# Designing an antibody Fv against the HicA toxin

The target is HicA, the toxin of a toxin-antitoxin system from Clostridia.

Target sequence: MGYTFTWDDIEKICRKLGMKKQGKTAVWKGVGPDGIKRTCVIHAKHKGNIGSGLAQKIATRELGFSSVEEMYNFLKAI

Starting Fv, numbered sequentially along each chain: VH: QVQLQQSGAELVKPGASVKLSCKASGYTLTSSPFYWVKQRPGQGLEWIGEIRPKNGETNFNEKFKSKATLTVDKSSSTAYMQLSSLTSEDSAVYYCTRFFPMGYWGQGTLVTVSA VL: DIQMTQSPASLSVSVGETVTITCRASENIDKYLAWYQQKQGKSPQLLVYAANKLADGVPSRFSGSGSGTQYSLKINSLQSEDFGSYYCQHYYDTPRTFGGGTKLEIK

Backbone model:
Amino acid sequence: MGYTFTWDDIEKICRKLGMKKQGKTAVWKGVGPDGIKRTCVIHAKHKGNIGSGLAQKIATRELGFSSVEEMYNFLKAI
Amino acid sequence: QVQLQQSGAELVKPGASVKLSCKASGYTLTSSPFYWVKQRPGQGLEWIGEIRPKNGETNFNEKFKSKATLTVDKSSSTAYMQLSSLTSEDSAVYYCTRFFPMGYWGQGTLVTVSA
Amino acid sequence: DIQMTQSPASLSVSVGETVTITCRASENIDKYLAWYQQKQGKSPQLLVYAANKLADGVPSRFSGSGSGTQYSLKINSLQSEDFGSYYCQHYYDTPRTFGGGTKLEIK
């Protein structure tokens, strides 16, 4: 468990996946890397690192990566 | 760089089976399905089906469900498609690609079914 | 299954002209639509994804638009390298069906 993310990192990931912000809300929608329709909530006003449990939820449940590590490697490839 | 290397051309007889391979290399995601596309000479693209490496789950175009069998070897990042009970209608170029990142396709494998 | 109706099936045009190719989906696909270019003997190449986002390295003379069931690819000031076949594909769900294609030929 050594993978850390900021909310800016999550936004970069979503943009590279082709997801779109829904109006002025915190909600982003699109097709994830796994080909399934996904919804991710981005709290852009919060500073600092995202907690490890939330990062895992974002990676696997909200975005559809196989793991937090896969999401981290994706971010580093951007 | 993402690359998808497909197996070589096949010349086969009617009634036989053939197994095509597609190896992904470079930056790839295990979450992303492999999918296969058929193109007959001078014809358009037909989506055949996809397989998720994570759990082996498949989805097919109904037209191909009894024709094609999809498998994947996660450790080698290689997808396979077996085509069974071949007829002349199966003569085509078969492409593999990954759903994500979009836009990276294999070079295609020509299958020729000839009596 | 969602069907994609692409038109026209072929076009004969001159360099410098503006071309529009259309796709109609049988159901709402909510902008989950890609456009591909295929040169004879080559693999398809991604031009547009998410209905209106250009893939990396694609010239700005290409643009995609549309929503719901109606989508278009526009090529401004056609260049000689733009001749070939064009396909739309939805990726809203599976099967991820293609349109029938448009063959773009030099006049």
């Amino acid at each position: 468990m050594g993978y850390t993310f900021t909310w800016d990192d999550i936004e970069k990931i979503c943009r590279k996946l082709g997801m779109k912000k829904q109006g002025k809300t915190a909600v982003w929608k699109g097709v994830g890397p796994d080909g399934i329709k996904r919804t991710c909530v981005i709290h852009a006003k919060h500073k600092g690192n995202i907690g490890s449990g939330l990062a895992q939820k974002i990676a696997t449940r909200e975005l559809g990566f196989s793991s937090v590590e896969e999401m981290y490697n994706f971010l580093k490839a951007i | 760089q993402v690359q998808l290397q497909q197996s070589g051309a096949e010349l086969v007889k009617p009634g036989a089976s053939v197994k095509l391979s597609c190896k992904a290399s470079g930056y790839t995601l295990t979450s992303s399905p492999f999918y296969w596309v058929k193109q007959r000479p001078g014809q358009g693209l037909e989506w055949i089906g996809e397989i998720r490496p994570k759990n082996g789950e498949t989805n097919f175009n109904e037209k191909f469900k009894s024709k094609a069998t999809l498998t994947v070897d996660k450790s080698s990042s290689t997808a396979y498609m077996q085509l069974s009970s071949l007829t002349s209608e199966d003569s085509a170029v078969y492409y593999c690609t990954r759903f994500f990142p979009m836009g990276y396709w294999g070079q295609g494998t020509l299958v020729t079914v000839s009596a | 299954d969602i069907q994609m109706t692409q038109s026209p099936a072929s076009l004969s045009v001159s360099v410098g002209e503006t071309v529009t190719i259309t796709c109609r989906a049988s159901e709402n696909i909510d902008k989950y639509l890609a456009w591909y270019q295929q040169k004879q003997g080559k693999s398809p190449q991604l031009l547009v994804y998410a209905a209106n986002k250009l893939a990396d390295g694609v010239p700005s003379r290409f643009s995609g638009s549309g929503s719901g069931t109606q989508y278009s690819l526009k090529i401004n000031s056609l260049q000689s390298e733009d001749f070939g076949s064009y396909y739309c594909q939805h990726y809203y769900d599976t099967p991820r069906t293609f349109g029938g294609g448009t063959k773009l030929e030099i006049k």

None of these binders has been made or tested, so every structure and every effect on binding is a prediction.

## Heavy CDR3 and the light CDR2 region

What happens with heavy F100Q and light N52D, when heavy Phe100 rests on the target's Leu17, Pro33 and Phe74, and light Asn52 just reaches its Lys20?

The predicted effect is positive. Light Asp52 forms a salt bridge with target Lys20, while heavy Gln100 gives up only Phe74. Light Tyr49 gains a hydrogen bond to the backbone of target Lys16 and, with light Ala50, settles against Gly18. The new charge pair is a plausible cause, though neither mutation is tried alone. Both carry forward into the template, the best design so far, on which further mutations are made.

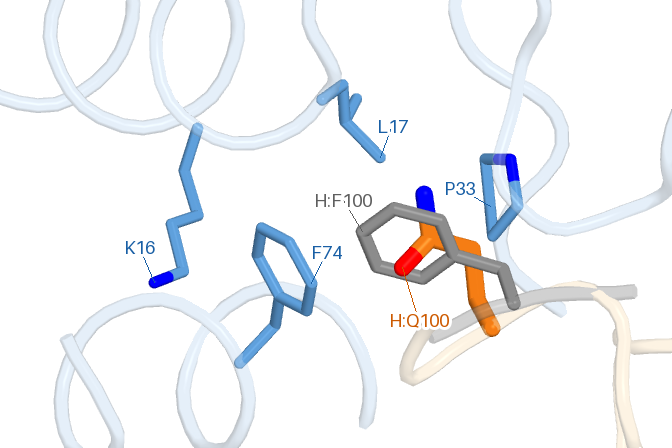
Heavy F100Q, with the old side chain gray, the new one orange, and target Lys16, Leu17, Pro33 and Phe74 blue. Throughout, dashed lines are the polar contacts of just the one model drawn; some don't hold up in repeat predictions, and the text doesn't count them.

Heavy Tyr27 touches target Asn73, Phe74 and Ala77 and hydrogen-bonds to the Phe74 backbone, and light Tyr49 meets Lys16 and Gly18. How do heavy Y27F and light Y49R fare?

Their predicted effect is negative. Light Arg49 keeps both contacts, although light Ala50 leaves target Gly18. Heavy Phe27 has no lasting contact, which suggests that the hydroxyl holds this ring in place.

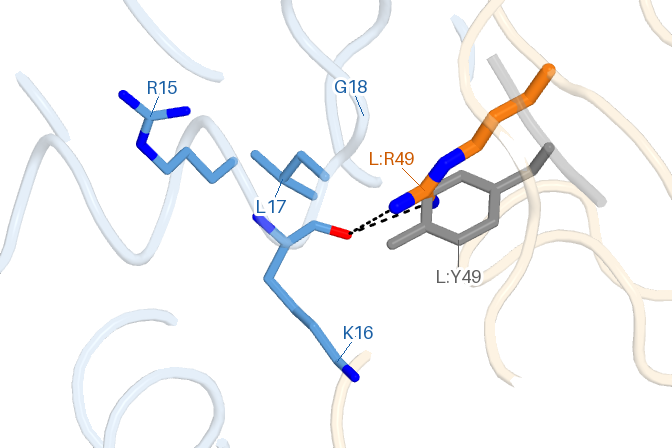
Light Y49R beside target Lys16, Leu17 and Gly18.

## Heavy CDR1 and light CDR3

Heavy Leu29 lies against target Glu70 and Phe74, and heavy Pro33 against Asp34. What would you expect from heavy L29P and P33D?

The predicted effect is strongly negative, and no reliable binding pose emerges. Proline may distort the loop, and aspartate would put a negative charge beside target Asp34. Either could be responsible.

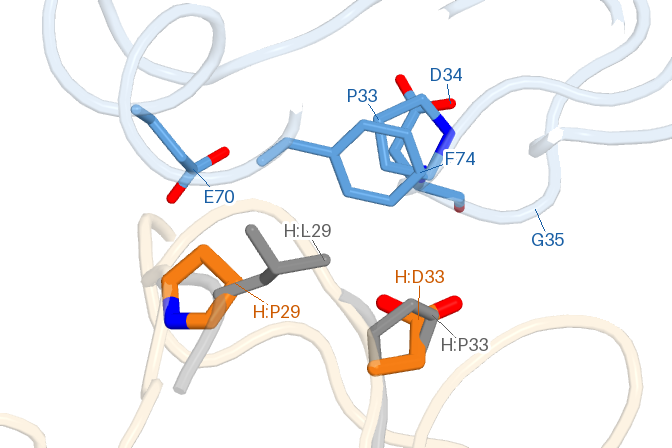
Heavy L29P and P33D laid onto the template's pose, near target Asp34, Glu70 and Phe74.

What about heavy S31R with light Y32L and R96Y? Heavy Ser31 touches target Phe65 and hydrogen-bonds to Ser66 and Glu70, light Tyr32 covers Gly30, Val31 and Lys37, and light Arg96 bonds to the Gly35 backbone.

This design has a large negative predicted effect. Heavy Arg31 gains a salt bridge with target Asp34, but the old hydrogen bonds vanish and the pose shifts. Light Leu32 retains only Gly30, and light Tyr96 grazes Val31. One charge pair apparently cannot replace so much close fit.

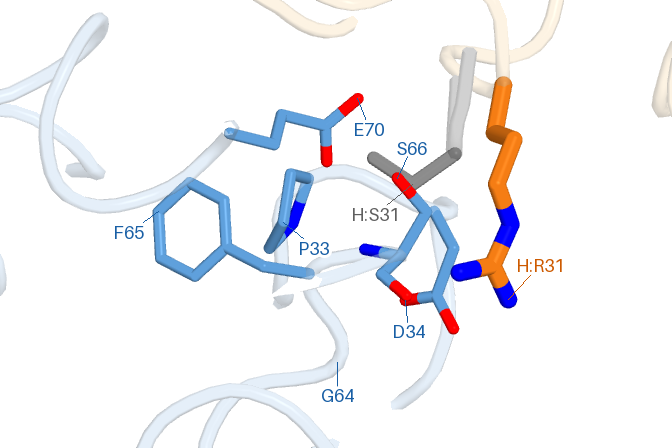
Heavy S31R among target Asp34, Phe65, Ser66 and Glu70.

Suppose heavy P33D is paired with light Y91W. What follows from replacing the proline on target Asp34 and the tyrosine on target Val31?

The prediction is strongly negative, with no dependable pose. Tryptophan may be too bulky here. Both designs carrying heavy Asp33 lack a clear pose, which hints at repulsion from target Asp34 without isolating it.

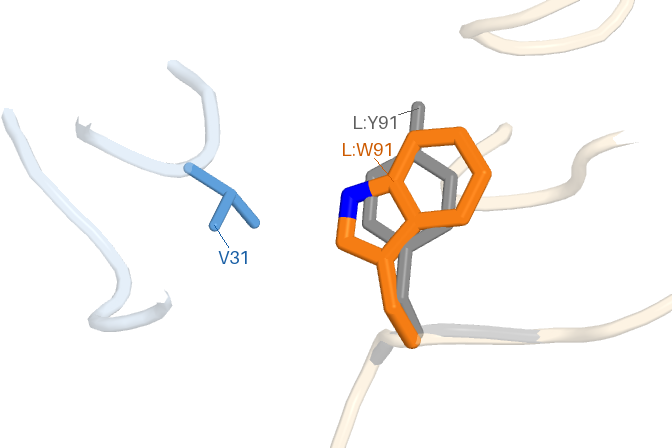
Light Y91W laid onto the template's pose, beside target Val31.

## Heavy CDR2 and the light chain's tyrosines

Heavy Arg52 bonds to the backbone of target Asp34 and leans on Ile36, light Tyr49 meets Lys16 and Gly18, and light Asp56 pairs with Lys16. Where do heavy R52Y, light Y49S and light D56E lead?

They lead to a strongly negative predicted effect. Heavy Tyr52 keeps the backbone bond but loses target Ile36, light Ser49 has no stable contact, and light Glu56 only brushes Lys16. Serine is probably too short, and keeping a charge need not preserve the geometry of a salt bridge.

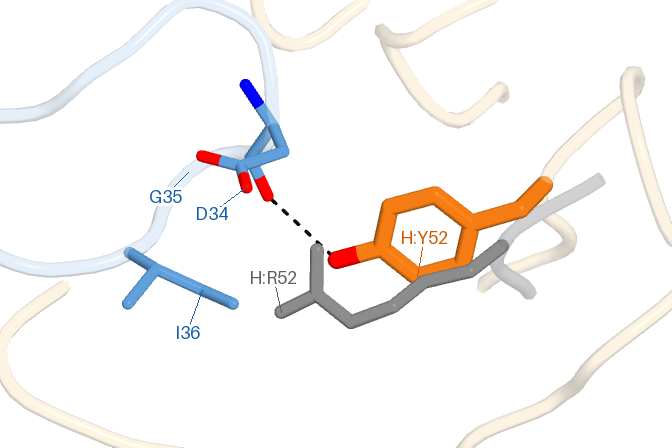
Heavy R52Y beside target Asp34, Gly35 and Ile36.

How do light Y32F and Y49R turn out, given that the first tyrosine covers target Gly30, Val31 and Lys37, and the second meets Lys16 and Gly18?

The computed effect is large and negative. Light Phe32 loses target Lys37, and light Tyr92 loses its hydrogen bond to that residue. Light Arg49 still bonds to Lys16 but leaves Gly18, and light Lys31 comes close to target Lys20. Weaker packing and repulsion between positive charges may both contribute.

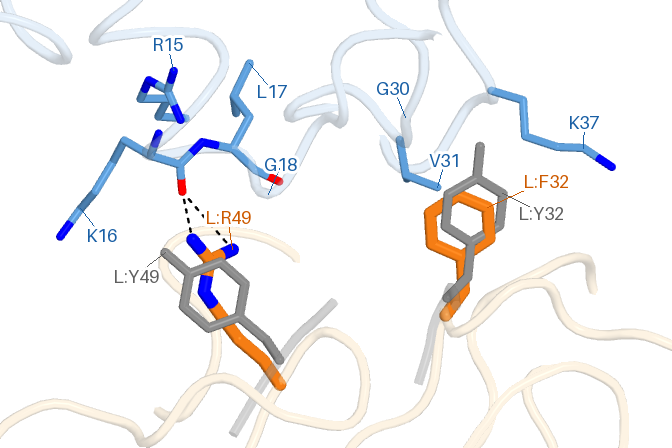
Light Y32F and Y49R with target Lys16, Gly18, Gly30, Val31 and Lys37.

## Heavy CDR1 with light CDR2 and CDR3

Heavy Ser32 hydrogen-bonds to the backbone of target Pro33, while light Lys53 skims Arg15, Gly18 and Lys20. What do heavy S32M and light K53E do?

Together they have a negative predicted effect. Light Glu53 and Asp30 gain salt bridges with target Lys20 and Lys29, respectively, and heavy Met32 bonds to Pro33 through its backbone. However, heavy Ser31 loses its packing against target Phe65 and Ser66 and its backbone bond to Glu70. That disturbance may outweigh the gains.

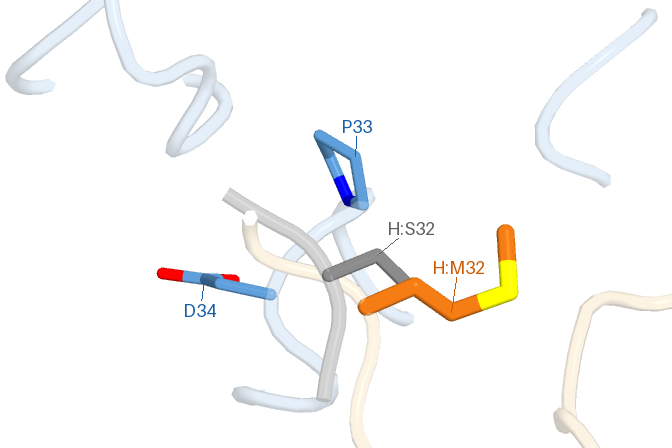
Heavy S32M beside target Pro33 and Asp34.

Take heavy Tyr27, bonded to the backbone of target Phe74, and heavy Ser31, bonded to Ser66 and Glu70. What comes of heavy Y27F and S31D?

A strongly negative effect is predicted. Heavy Phe27 disengages, and heavy Asp31 bonds to target Ser66 but sits near the like charge of Glu70. Heavy Thr30 and Ser32 also lose hydrogen bonds, so repulsion may be unsettling the loop.

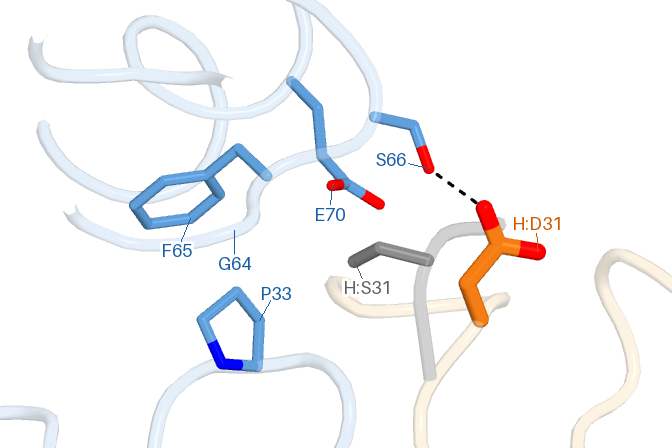
Heavy S31D near target Phe65, Ser66 and Glu70.

And if the mutations are heavy L29Q and light Y91G, replacing the leucine on target Glu70 and Phe74 and the tyrosine on Val31?

The predicted effect is strongly negative, and the Fv cannot be placed with confidence. Glutamine makes a hydrophobic contact polar and glycine removes a ring altogether, so two packing sites probably weaken at once.

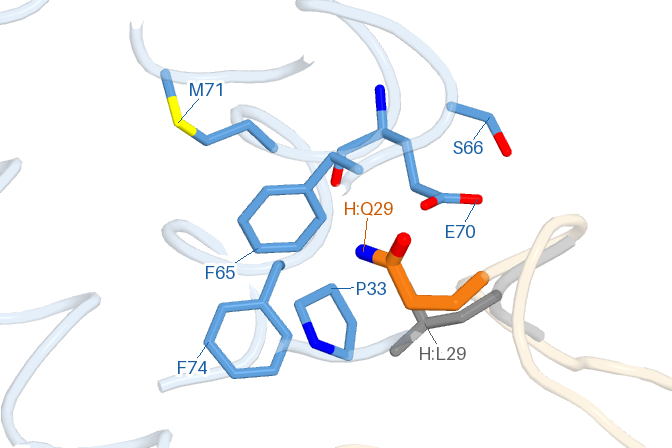
Heavy L29Q laid onto the template's pose, near target Phe65, Glu70 and Phe74.

Light Tyr49 meets target Lys16 and Gly18, and light Tyr92 holds Lys37 by packing and a backbone hydrogen bond. Which way do light Y49V and Y92R move the prediction?

It moves far in the negative direction. Light Val49 makes no steady contact, light Ala50 leaves target Gly18, and light Arg92 hardly reaches Lys37. Valine likely lacks the reach, and arginine is an unpromising neighbour for lysine.

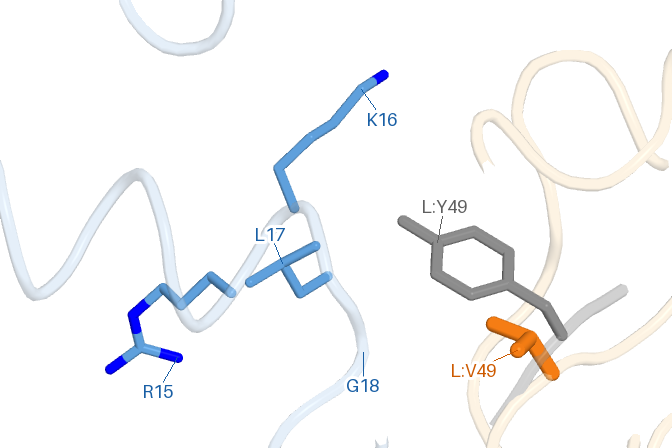
Light Y49V beside target Lys16, Leu17 and Gly18.

## Heavy CDR3 and the CDR1 loops

Neither heavy Glu57 nor heavy Met102 touches the target consistently. What should heavy E57K and M102F do?

The predicted effect is positive, and both mutations join the template. Heavy Phe102 rests against target Phe74, and heavy Pro101 reaches Lys16 and Phe74, while heavy Gln100 leaves Leu17 and Pro33. Aromatic packing is a likely explanation, although heavy Lys57, still out of contact, could contribute indirectly.

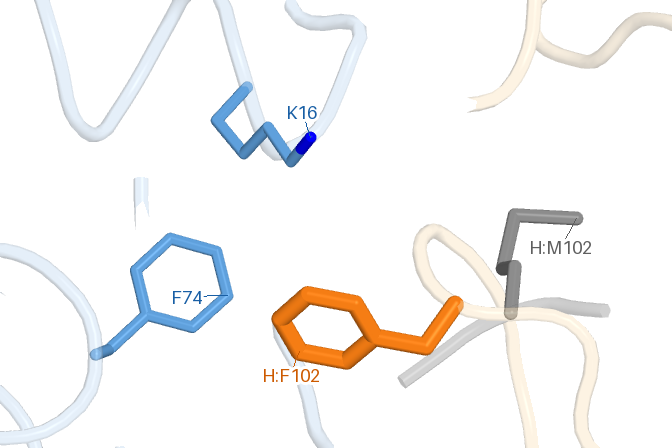
Heavy M102F with target Lys16 and Phe74.

Heavy Phe99 lies on target Val31 and Gly35, light Tyr32 on Gly30, Val31 and Lys37, and light Tyr49 at Lys16 and Gly18. How does the template respond to heavy F99Y with light Y32G and Y49T?

The predicted response is strongly negative. Light Gly32 and Thr49 fall out of steady contact, and heavy Tyr99 merely grazes target Leu17. Losing the packing of three rings probably explains the result, but their shares cannot be separated.

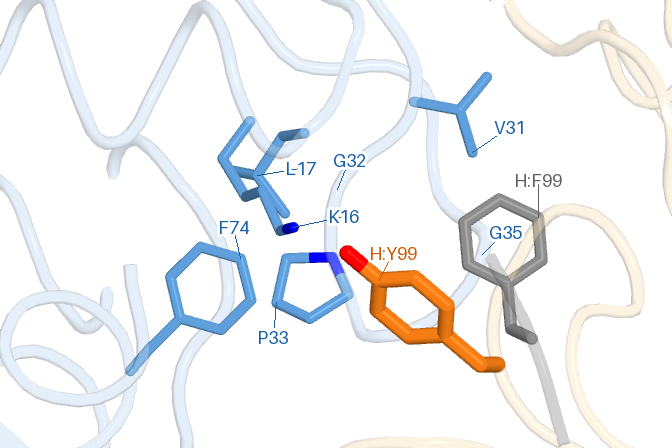
Heavy F99Y among target Leu17, Val31 and Gly35.

What of heavy F34Y, heavy F99P and light K31H, where only heavy Phe99, on target Val31 and Gly35, starts with lasting contacts?

Here the predicted effect is positive, and all three enter the template. Light His31 lies against target Lys20 and heavy Leu29 adds target Pro33. Heavy Tyr34 and Pro99 have no stable contacts, and heavy Tyr27 loses its bond to Phe74. The contacts explain this poorly: removing a positive charge near target Lys20 may help, or proline may stiffen the loop usefully.

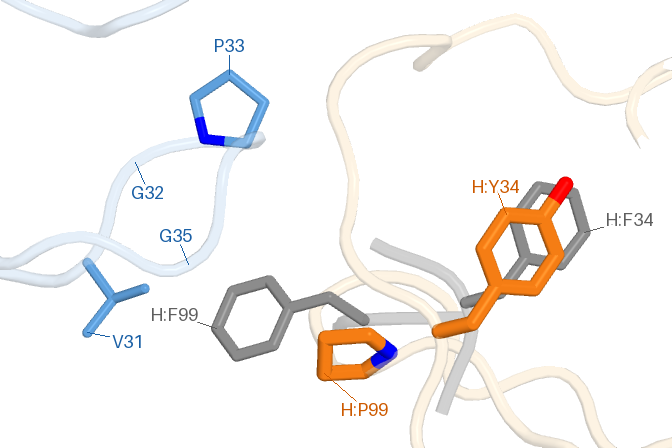
Heavy F99P and F34Y near target Val31, Pro33 and Gly35.

## Around target Lys16, Lys20 and Phe74

Heavy Arg52 rests on target Ile36, and light Tyr49 covers Lys16 and Gly18 while bonding to the Lys16 backbone. What is the effect of heavy R52E and light Y49T?

It is predicted to be strongly negative. Neither new residue holds a contact, and light Ala50 loses target Gly18 and a backbone bond to Lys20. Both side chains may be too short, and glutamate may also be repelled by target Asp34.

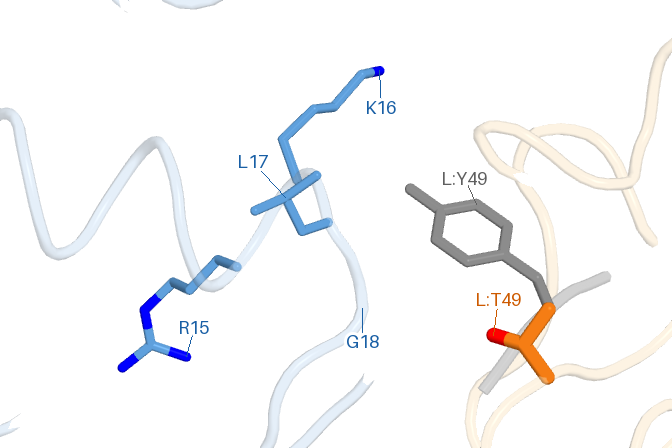
Light Y49T beside target Lys16, Leu17 and Gly18.

Consider heavy Pro101 on target Leu17 and Phe74, light Asp56 paired with Lys16, and light Tyr92 on Lys37. How do heavy P101T, light D56S and light Y92D add up?

The net predicted effect is negative. Light Asp92 keeps the backbone bond and gains a salt bridge with target Lys37, but light Ser56 offers Lys16 only a hydrogen bond, and heavy Thr101 just brushes Lys16 and Phe74. With one salt bridge traded for another, lost packing may tip the balance.

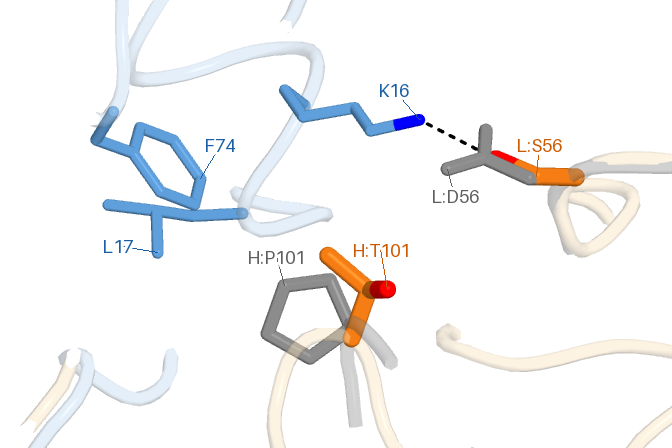
Heavy P101T and light D56S with target Lys16, Leu17 and Phe74.

Heavy Leu29 sits among target Pro33, Phe65, Glu70 and Phe74, and light Asp52 pairs with Lys20. What do heavy L29R and light D52W bring?

They bring a large negative predicted effect. Heavy Arg29 loses target Phe65 and forms no salt bridge with Glu70. Light Trp52 finds no steady partner, and light Ala50 loses its bond to target Lys20. Placing a charge in a largely hydrophobic site and breaking a salt bridge are both plausible costs.

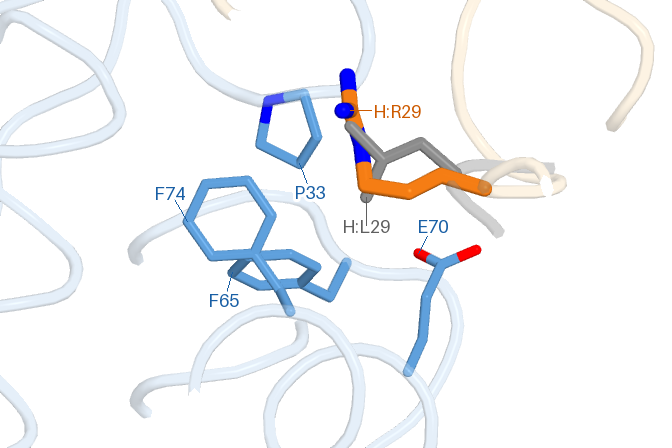
Heavy L29R among target Pro33, Phe65, Glu70 and Phe74.

With heavy Arg52 on target Ile36, heavy Phe102 on Phe74, and light Tyr49 on Lys16 and Gly18, what follows from heavy R52N, heavy F102A and light Y49A?

The predicted effect is strongly negative. Neither alanine stays in contact, heavy Asn52 only skims target Asp34, and heavy Pro101 leaves Leu17 and Phe74. Heavy Gln100 gains hydrogen bonds to the target backbone at Leu17 and Val31, apparently too little to offset the lost packing.

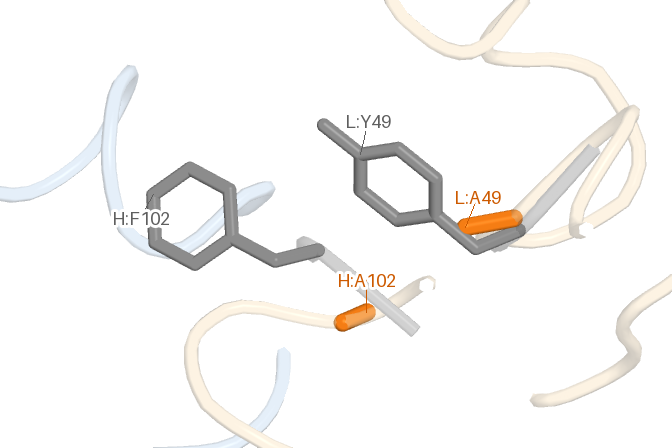
Light Y49A and heavy F102A, with the template laid onto the new pose and no target residue close enough to draw.

## The whole interface

The best design carries heavy F34Y, E57K, F99P, F100Q and M102F with light K31H and N52D. It is predicted to be far better than the starting Fv, and its interface is modelled with confidence.

Its sequence: VH: QVQLQQSGAELVKPGASVKLSCKASGYTLTSSPYYWVKQRPGQGLEWIGEIRPKNGKTNFNEKFKSKATLTVDKSSSTAYMQLSSLTSEDSAVYYCTRPQPFGYWGQGTLVTVSA VL: DIQMTQSPASLSVSVGETVTITCRASENIDHYLAWYQQKQGKSPQLLVYAADKLADGVPSRFSGSGSGTQYSLKINSLQSEDFGSYYCQHYYDTPRTFGGGTKLEIK

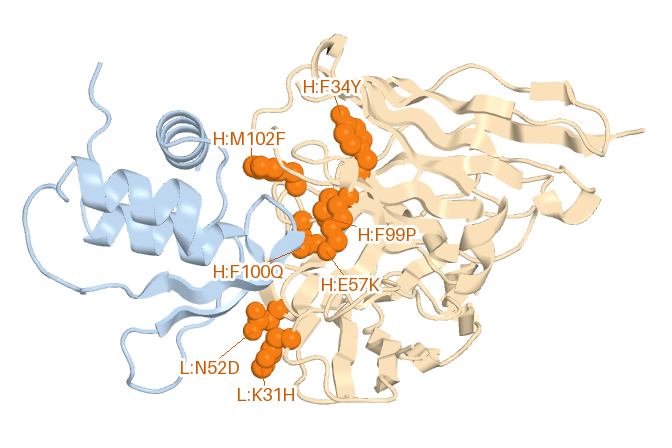
The final complex, with the target pale blue, the binder pale orange, and side chains that differ from the start as orange spheres.

So what does HicA want from a binder? Because the mutations always come in groups, each preference is an inference. Around target Phe74, the predictions favor hydrophobic side chains: heavy Leu29, Pro101 and the aromatic Phe102. Nearby they favor small hydrogen-bonding residues, with heavy Thr30 bonding to target Ser66 and Glu70, and heavy Ser31 now to the Gly64 backbone. Heavy Pro33 and the long heavy Arg52 cover target Asp34 through Ile36.

On the light chain, the predictions favor aspartates at 52 and 56 facing target Lys20 and Lys16, with light His31 also against Lys20. They favor tyrosines at light 32, 91 and 92 around target Val31 and Lys37, and at framework position 49, where every design that replaces the tyrosine fares worse.

They disfavor acidic residues near target Asp34 and Glu70, added positive charge facing the target's lysines, and small residues in place of those tyrosines. A new salt bridge is not favored when it comes at the expense of existing packing and hydrogen bonds.